# Editing an antibody Fv against an ArsR family transcriptional regulator

The surface this antibody Fv covered on its target, an ArsR family transcriptional regulator from Pseudomonadota, was mostly helical, with arginines among leucines and alanines and short loops alongside. Nothing here was measured: every structure and outcome was computed.

Target: MDTEDTIAVLSAIAQPTRLAAFRLLARAEPRGISAGDLARRLDVPQNTLSSHLAVLAQAGLVRGERRSRSIIYRPDLSGVREAVLFLLADCCDGRPEICAPVRDTLSRLCQPDEEACCK

Starting Fv: VH: EVQLVQSGAEVKKPGSSVKVSCKASGGTSSNYEISWVRQAPGQGLEWMGGIIIIRGTPNYAQKFQGRVTITADESTSTAYMELSSLRSEDTAVYYCARDDLDEDDVGRYFESWGQGTLVTVSS VL: NFMLTQPHSVSESPGKTVTISCTRSSGSIESQYVYWYQQRPGSAPTTVIYRDDERPSGVPDRFSGSIDSSSNSASLTISGLKTEDEADYYCQSDDVYINRAVFGGGTKLTVL

Backbone model:
Amino acid sequence: MDTEDTIAVLSAIAQPTRLAAFRLLARAEPRGISAGDLARRLDVPQNTLSSHLAVLAQAGLVRGERRSRSIIYRPDLSGVREAVLFLLADCCDGRPEICAPVRDTLSRLCQPDEEACCK
Amino acid sequence: EVQLVQSGAEVKKPGSSVKVSCKASGGTSSNYEISWVRQAPGQGLEWMGGIIIIRGTPNYAQKFQGRVTITADESTSTAYMELSSLRSEDTAVYYCARDDLDEDDVGRYFESWGQGTLVTVSS
Amino acid sequence: NFMLTQPHSVSESPGKTVTISCTRSSGSIESQYVYWYQQRPGSAPTTVIYRDDERPSGVPDRFSGSIDSSSNSASLTISGLKTEDEADYYCQSDDVYINRAVFGGGTKLTVL
């Protein structure tokens, strides 16, 4: 992941509706959520949600899967993981006082690659 | 049938910490959240935070951010809530409550509640 | 952030009907389900209304829930009041933008 890819991921999440959508999808894994249900829960018009999902999808943060007559959305957590690793790559080398807060946060969160992250 | 069993009552001095446990048993799903909800004497229910057991990521109400630590041990199906820098205002019954994430509704619904743990903070 | 506002107390005679309101301060009451809990003194809460208007198994059919979009509120209605219905009642919903459960302030029901 390069600088432009990292900026795209961070920019896609830096909006209240998109952040809430992403977190709802993460909470619903592996079941996913339909576009209609997302729009209702976020209390936004379906056209507005479609625009937000397009931004998230372009950043590689969500995928749509056709199931029956619906499209079900699921998050792609690898993009967030890679963006965090990009930030860490420059900060952690020889500067543990900078990395420790981020490492502490990551140890309280499950990593996208299924490593045990809870203590 | 799901059961939530909490650790026993505690008496604490101001400035100390308390750690309350909540052991889940029964049920068929491992995909659930344990929330902590407190109730001061004569007061209403106040959500403190929660943790999805198999994911280990806590979420906290802003009022308690920095004082509360919620953890889980998936192997024992046990959640823990630790509240630090105790004050007399923290005297309350602390409940754990379970929300099953395999339901269609991704919002919180507390289907099962623990029996409550009285924490008394006094000098 | 939104709040759920309930009356502090309500009272009614046995055999009568009471309605407890739960008004959402911002955003639509319809965007999230509303749940109702009964709490008797010294006991943990138990569910009386699930997903706006459904009753869990074991809850009498004299308990009902409803949503009024025009007043942005949920209601718990208890008909045929019995003395054992004397309890505190809480509505609860979820704030998805801040990922938090929200409880109403609670209503003390007195059966006179």

HC and LC mark the binder's heavy and light chains, each numbered sequentially rather than by an antibody scheme. Every candidate was built on the best design so far, called the baseline.

## The rim of the site and target R27

The first candidate combined HC R55L in CDR-H2 with LC Q32E in CDR-L1. The arginine had hydrogen-bonded to the backbone of target A26, and the glutamine to that of target R41. Here the edits sharply lowered predicted binding, and the starting design remained the baseline.

The variant could not be placed reliably on the target. Neither leucine nor charged glutamate can donate a side-chain hydrogen bond, so either edit may have removed an anchor.

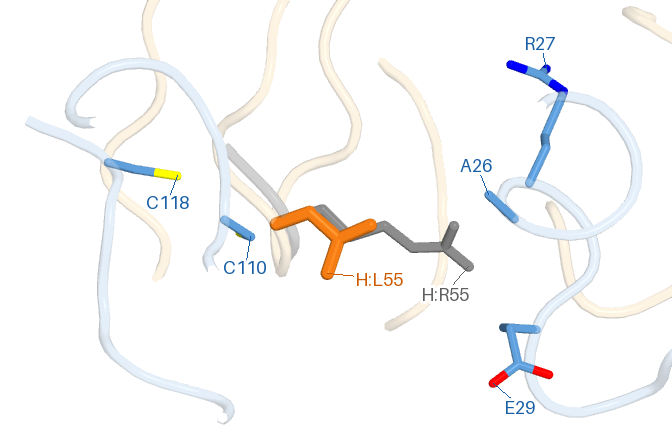
HC R55L, laid onto the baseline pose near target A26, R27 and E29, with the old side chain gray, the new one orange and target residues blue. Here and below, any dashes link polar atoms that lie close in one sampled model; only those that persist from model to model count as bonds in the text.

Next came HC D99N and HC R108Y, both in CDR-H3. The aspartate had formed a salt bridge with target R27, while the arginine had held a positive charge close to that same residue. In this binder, the pair boosted predicted binding, and both edits were kept.

Both new side chains only grazed target R27, and HC V106 shifted onto it from target I33 and R41. Relief of charge repulsion plausibly outweighed the lost salt bridge, though neither edit was tested alone.

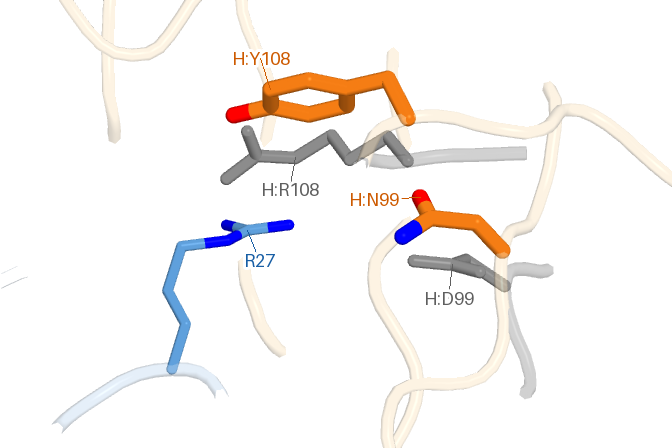
HC R108Y and HC D99N beside target R27.

## CDR-H2 and the loop at target D43

HC T57Y was paired with LC G27R. The threonine had lacked a consistent target contact, and the glycine had only brushed target D43. The predicted call was enhanced binding, so this became the baseline.

LC R27 hydrogen-bonded to the backbone of target L42 and lay against target D43, which LC S31 stopped leaning on. HC Y57 found no consistent partner. An arginine beside an acidic residue offered the likelier explanation, but a contribution from the tyrosine could not be excluded.

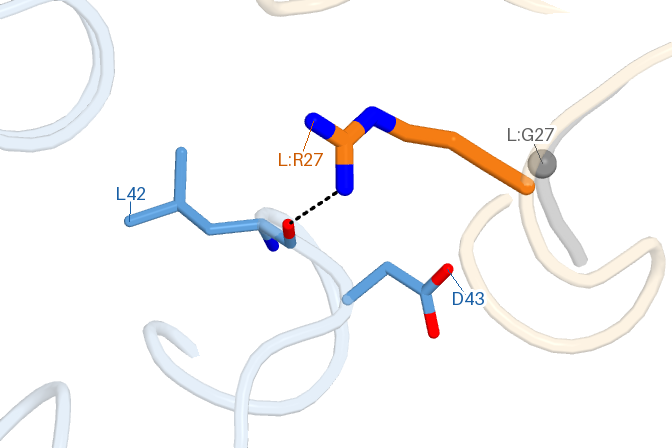
LC G27R with target L42 and D43.

The following candidate carried HC R55S and the reversion LC R27G. These arginines had bonded to the target backbone at A26 and L42, respectively. In simulations of the complex, the variant was predicted to bind less favorably than the baseline, and it was dropped.

HC S55 merely skimmed target T105, as LC G27 did target D43. Both replacements were probably too short to reach the former backbone partners.

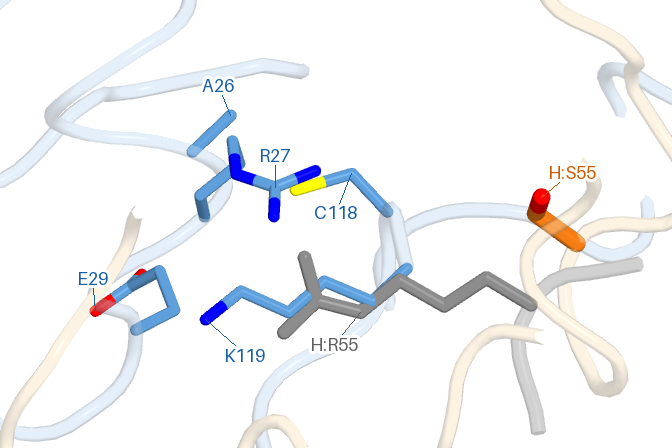
HC R55S near target A26, R27 and E29.

## The CDR3 loops and CDR-L1

HC D104M and LC N99Q changed an aspartate in faint contact with target R31 and an asparagine resting on target R23. Of the two designs, neither was the better predicted binder, and the baseline stayed.

HC M104 made a backbone hydrogen bond to target R31, LC Q99 added a hydrogen bond to target R23, and HC R55 engaged target R27. The extra contacts did not explain the flat result.

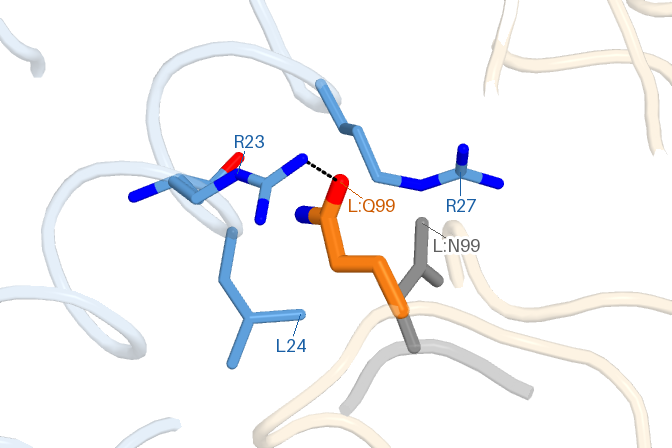
LC N99Q with target R23, L24 and R27.

LC S31A came with LC Y97P. The serine's backbone had bonded to target R40. The tyrosine had covered target P16, T17, A20 and L42 and hydrogen-bonded to the backbone of that leucine. The binder with these edits was predicted to underperform the baseline by a wide margin and was discarded.

No dependable bound arrangement emerged. Proline lacks tyrosine's broad ring and hydroxyl and constrains the loop, making it the stronger suspect, although the alanine may also have mattered.

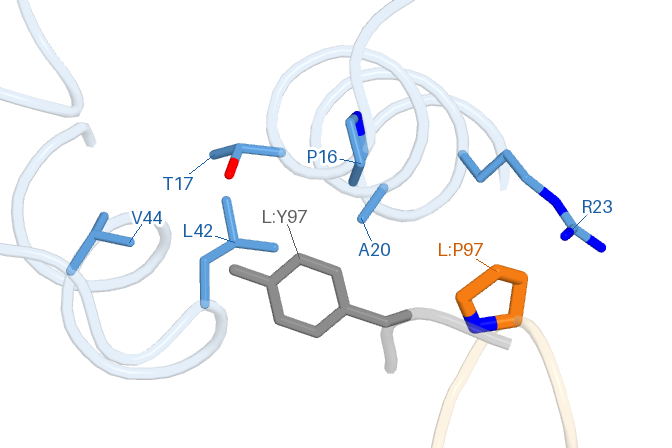
LC Y97P, laid onto the baseline pose, with target P16, T17, A20 and L42.

LC Q32N and LC I98L followed. The glutamine had hydrogen-bonded to both backbone and side chain of target R41, while the isoleucine had no lasting contact. Here the edits raised predicted binding, and both were carried forward.

LC N32 preserved both bonds, and LC L98 still had no regular partner. LC V96 gained contact with target R41 and L42, while LC E30 lost a backbone bond to target R40. The shorter amide may have let the light chain sit closer, or the leucine may have adjusted CDR-L3.

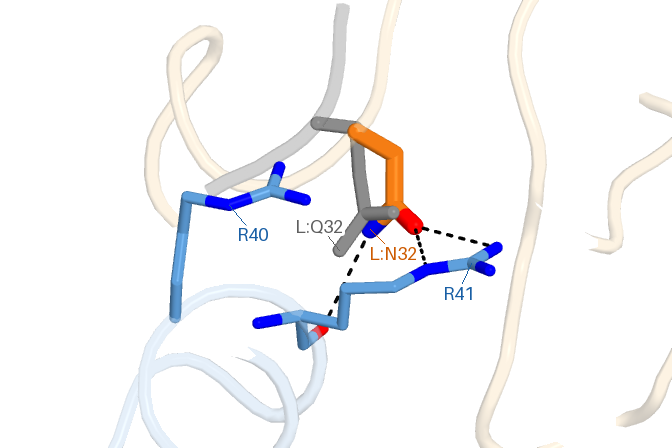
LC Q32N beside target R40 and R41.

## The heavy-chain edge

HC Y57W and HC E103H altered residues that had only glanced off target L109 and R31, respectively. In this binder, the pair did not appreciably alter computed binding and was not kept.

The tryptophan settled against target T105 and L109, and the histidine made a backbone bond to target R31. Such peripheral contacts may have been too exposed to add much.

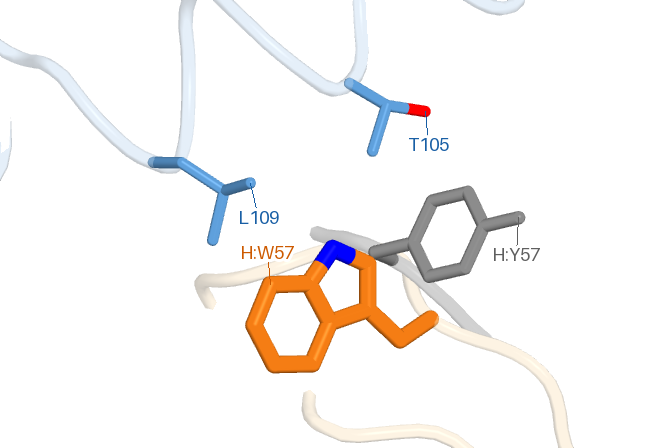
HC Y57W with target T105 and L109.

## Around target L24 and R41

LC V96Y was combined with LC N99D. The valine had nestled among target L24, R41 and L42, and the asparagine against target R23. The predicted call was greatly reduced binding, leaving the baseline unchanged.

LC D99 formed a salt bridge with target R23, but LC Y96 no longer contacted target L42. HC D105 lost its salt bridge to target R41, and LC R27 its bonds to the target backbone at L42 and D43. The bulky ring may have pushed neighboring loops out of position.

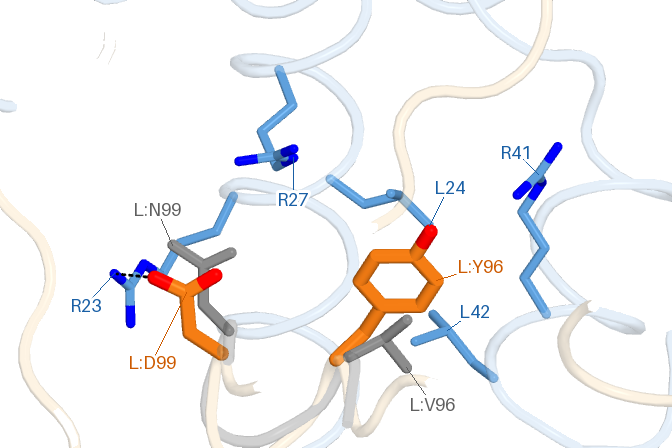
LC V96Y and LC N99D with target R23, L24, R41 and L42.

In CDR-L1, LC S28K and LC N32Y replaced a serine whose backbone bonded to target D43 and the asparagine holding target R41. In simulations, this variant was predicted to bind far less favorably than the baseline, and it was set aside.

Its position on the target was uncertain. Tyrosine may not have fitted the small amide's space, and lysine added positive charge near an arginine-rich surface.

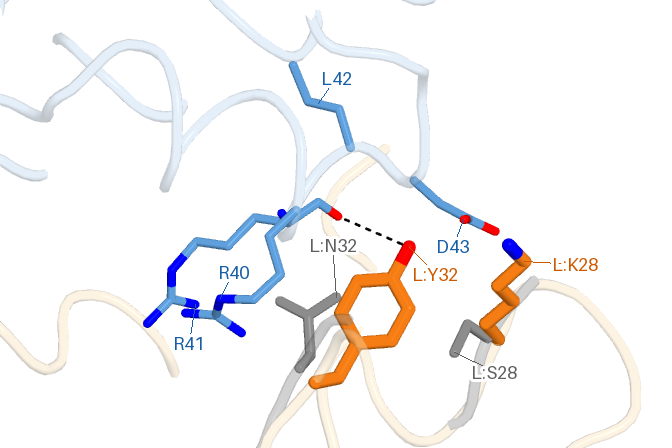
LC N32Y and LC S28K along target R40, R41, L42 and D43.

LC V96K was then tried with LC N99D, again replacing the valine on target L24, R41 and L42 and the asparagine on target R23. Of the two designs, the better predicted binder was by far the baseline, which was retained.

The model gave no trustworthy placement. A lysine between leucines and an arginine would probably be costly. However, both candidates containing LC N99D fared badly, so the aspartate could also have been responsible.

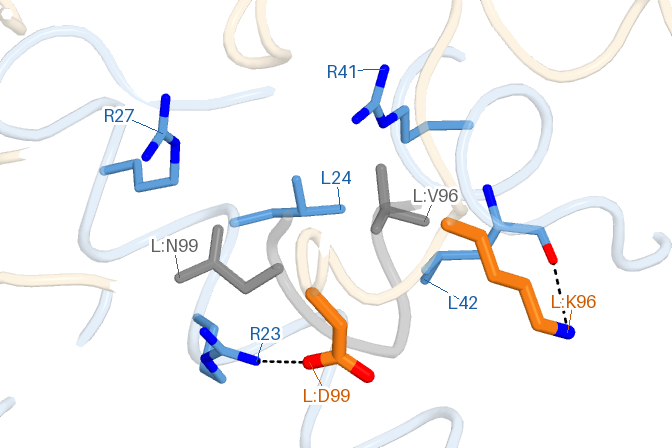
LC V96K and LC N99D with target R23, L24, R41 and L42.

HC I54S accompanied LC S31H. The isoleucine had lightly touched target A116 and K119, and the serine had made its backbone bond to target R40. The binder with these edits fell far short of the baseline in predicted binding and was dropped.

HC S54 only grazed target K119. LC H31 kept the backbone bond, leaned on target R40 and bonded to target D43, but LC R27 lost its hold on the target backbone at L42 and D43. The larger side chain may have gained contacts at its neighbor's expense.

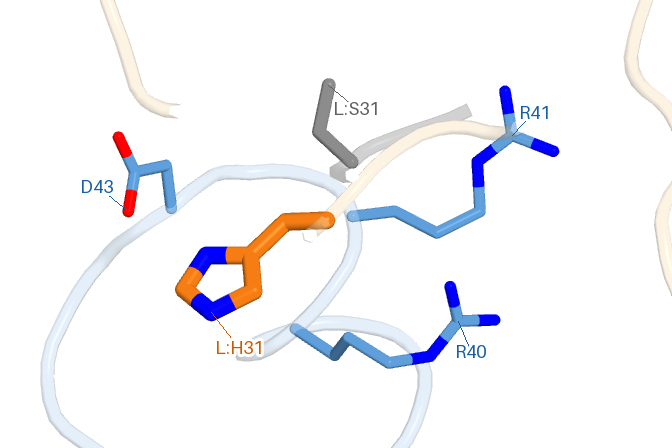
LC S31H with target R40, R41 and D43.

HC D104G and LC V96I changed an aspartate, by now salt-bridged to target R31, and the valine against target L24, R41 and L42. Here the edits lowered predicted binding, and neither was kept.

Backbone bonds formed from HC G104 and HC L101 to target R31, HC G107 to target R27, and LC E30 to target R40. However, LC I96 lost target R41, LC N32 lost one bond to it, and LC R27 again let go of the target backbone. Either the missing salt bridge or crowding by an extra methyl group could have contributed.

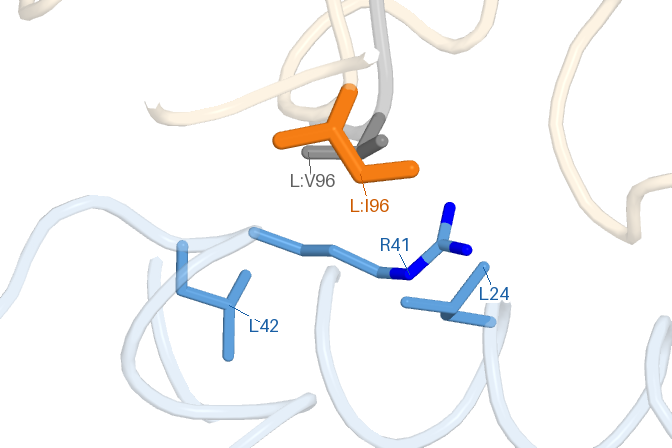
LC V96I among target L24, R41 and L42.

HC V106A was paired with LC S31D. The valine had rested on target R27 and A28, and the serine's backbone had bonded to target R40. In this binder, the pair strongly reduced predicted binding, so the baseline stood.

No convincing complex was obtained. Alanine may have left a gap, while aspartate may have been repelled by nearby target D43.

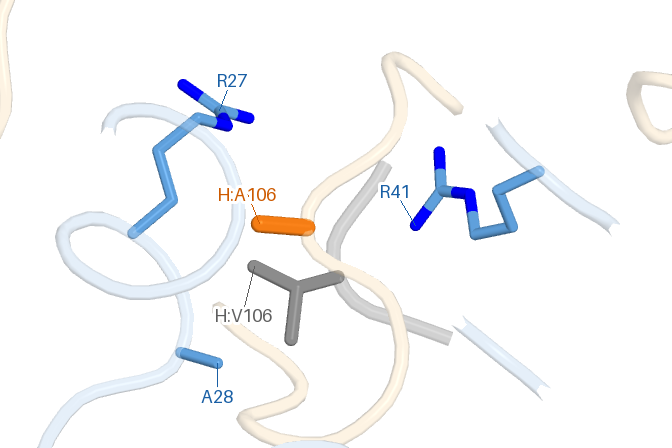
HC V106A, laid onto the baseline pose, with target R27, A28 and R41.

## The whole interface

The best design carried HC T57Y, D99N and R108Y with LC G27R, Q32N and I98L. It was predicted to bind far better than the start, with a confidently modelled interface.

Final Fv: VH: EVQLVQSGAEVKKPGSSVKVSCKASGGTSSNYEISWVRQAPGQGLEWMGGIIIIRGYPNYAQKFQGRVTITADESTSTAYMELSSLRSEDTAVYYCARNDLDEDDVGYYFESWGQGTLVTVSS VL: NFMLTQPHSVSESPGKTVTISCTRSSRSIESNYVYWYQQRPGSAPTTVIYRDDERPSGVPDRFSGSIDSSSNSASLTISGLKTEDEADYYCQSDDVYLNRAVFGGGTKLTVL

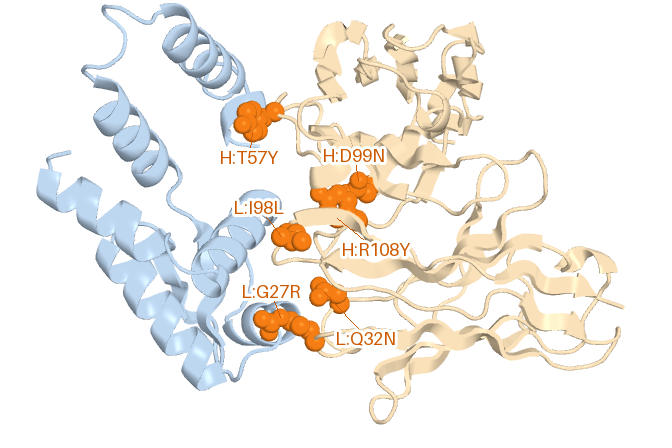
The final complex, with the target pale blue, the binder pale orange and side chains that differ from the start as orange spheres.

The predictions favored a design that met the target's arginines with acids: HC E33 at target R27, HC D104 at target R31, and HC D105 and LC D94 at target R41. Beside target R27, they preferred neutral HC N99 and HC Y108, whose tyrosine lay against and hydrogen-bonded to it in the final model. They also favored long donors at HC R55 and LC R27 and a short amide at LC N32, all reaching the target backbone. Nonpolar contact came from compact valines at LC V96 and HC V106 and the ring of LC Y97.

Because edits came in pairs, the cautions remained inferences: avoid bulk or charge at LC 96 and LC 32, aspartate at LC 99, proline at LC 97, trimming HC V106, and replacing LC S28 or LC S31. New contacts brought no predicted benefit when the light chain lost its grip on target R41 through D43.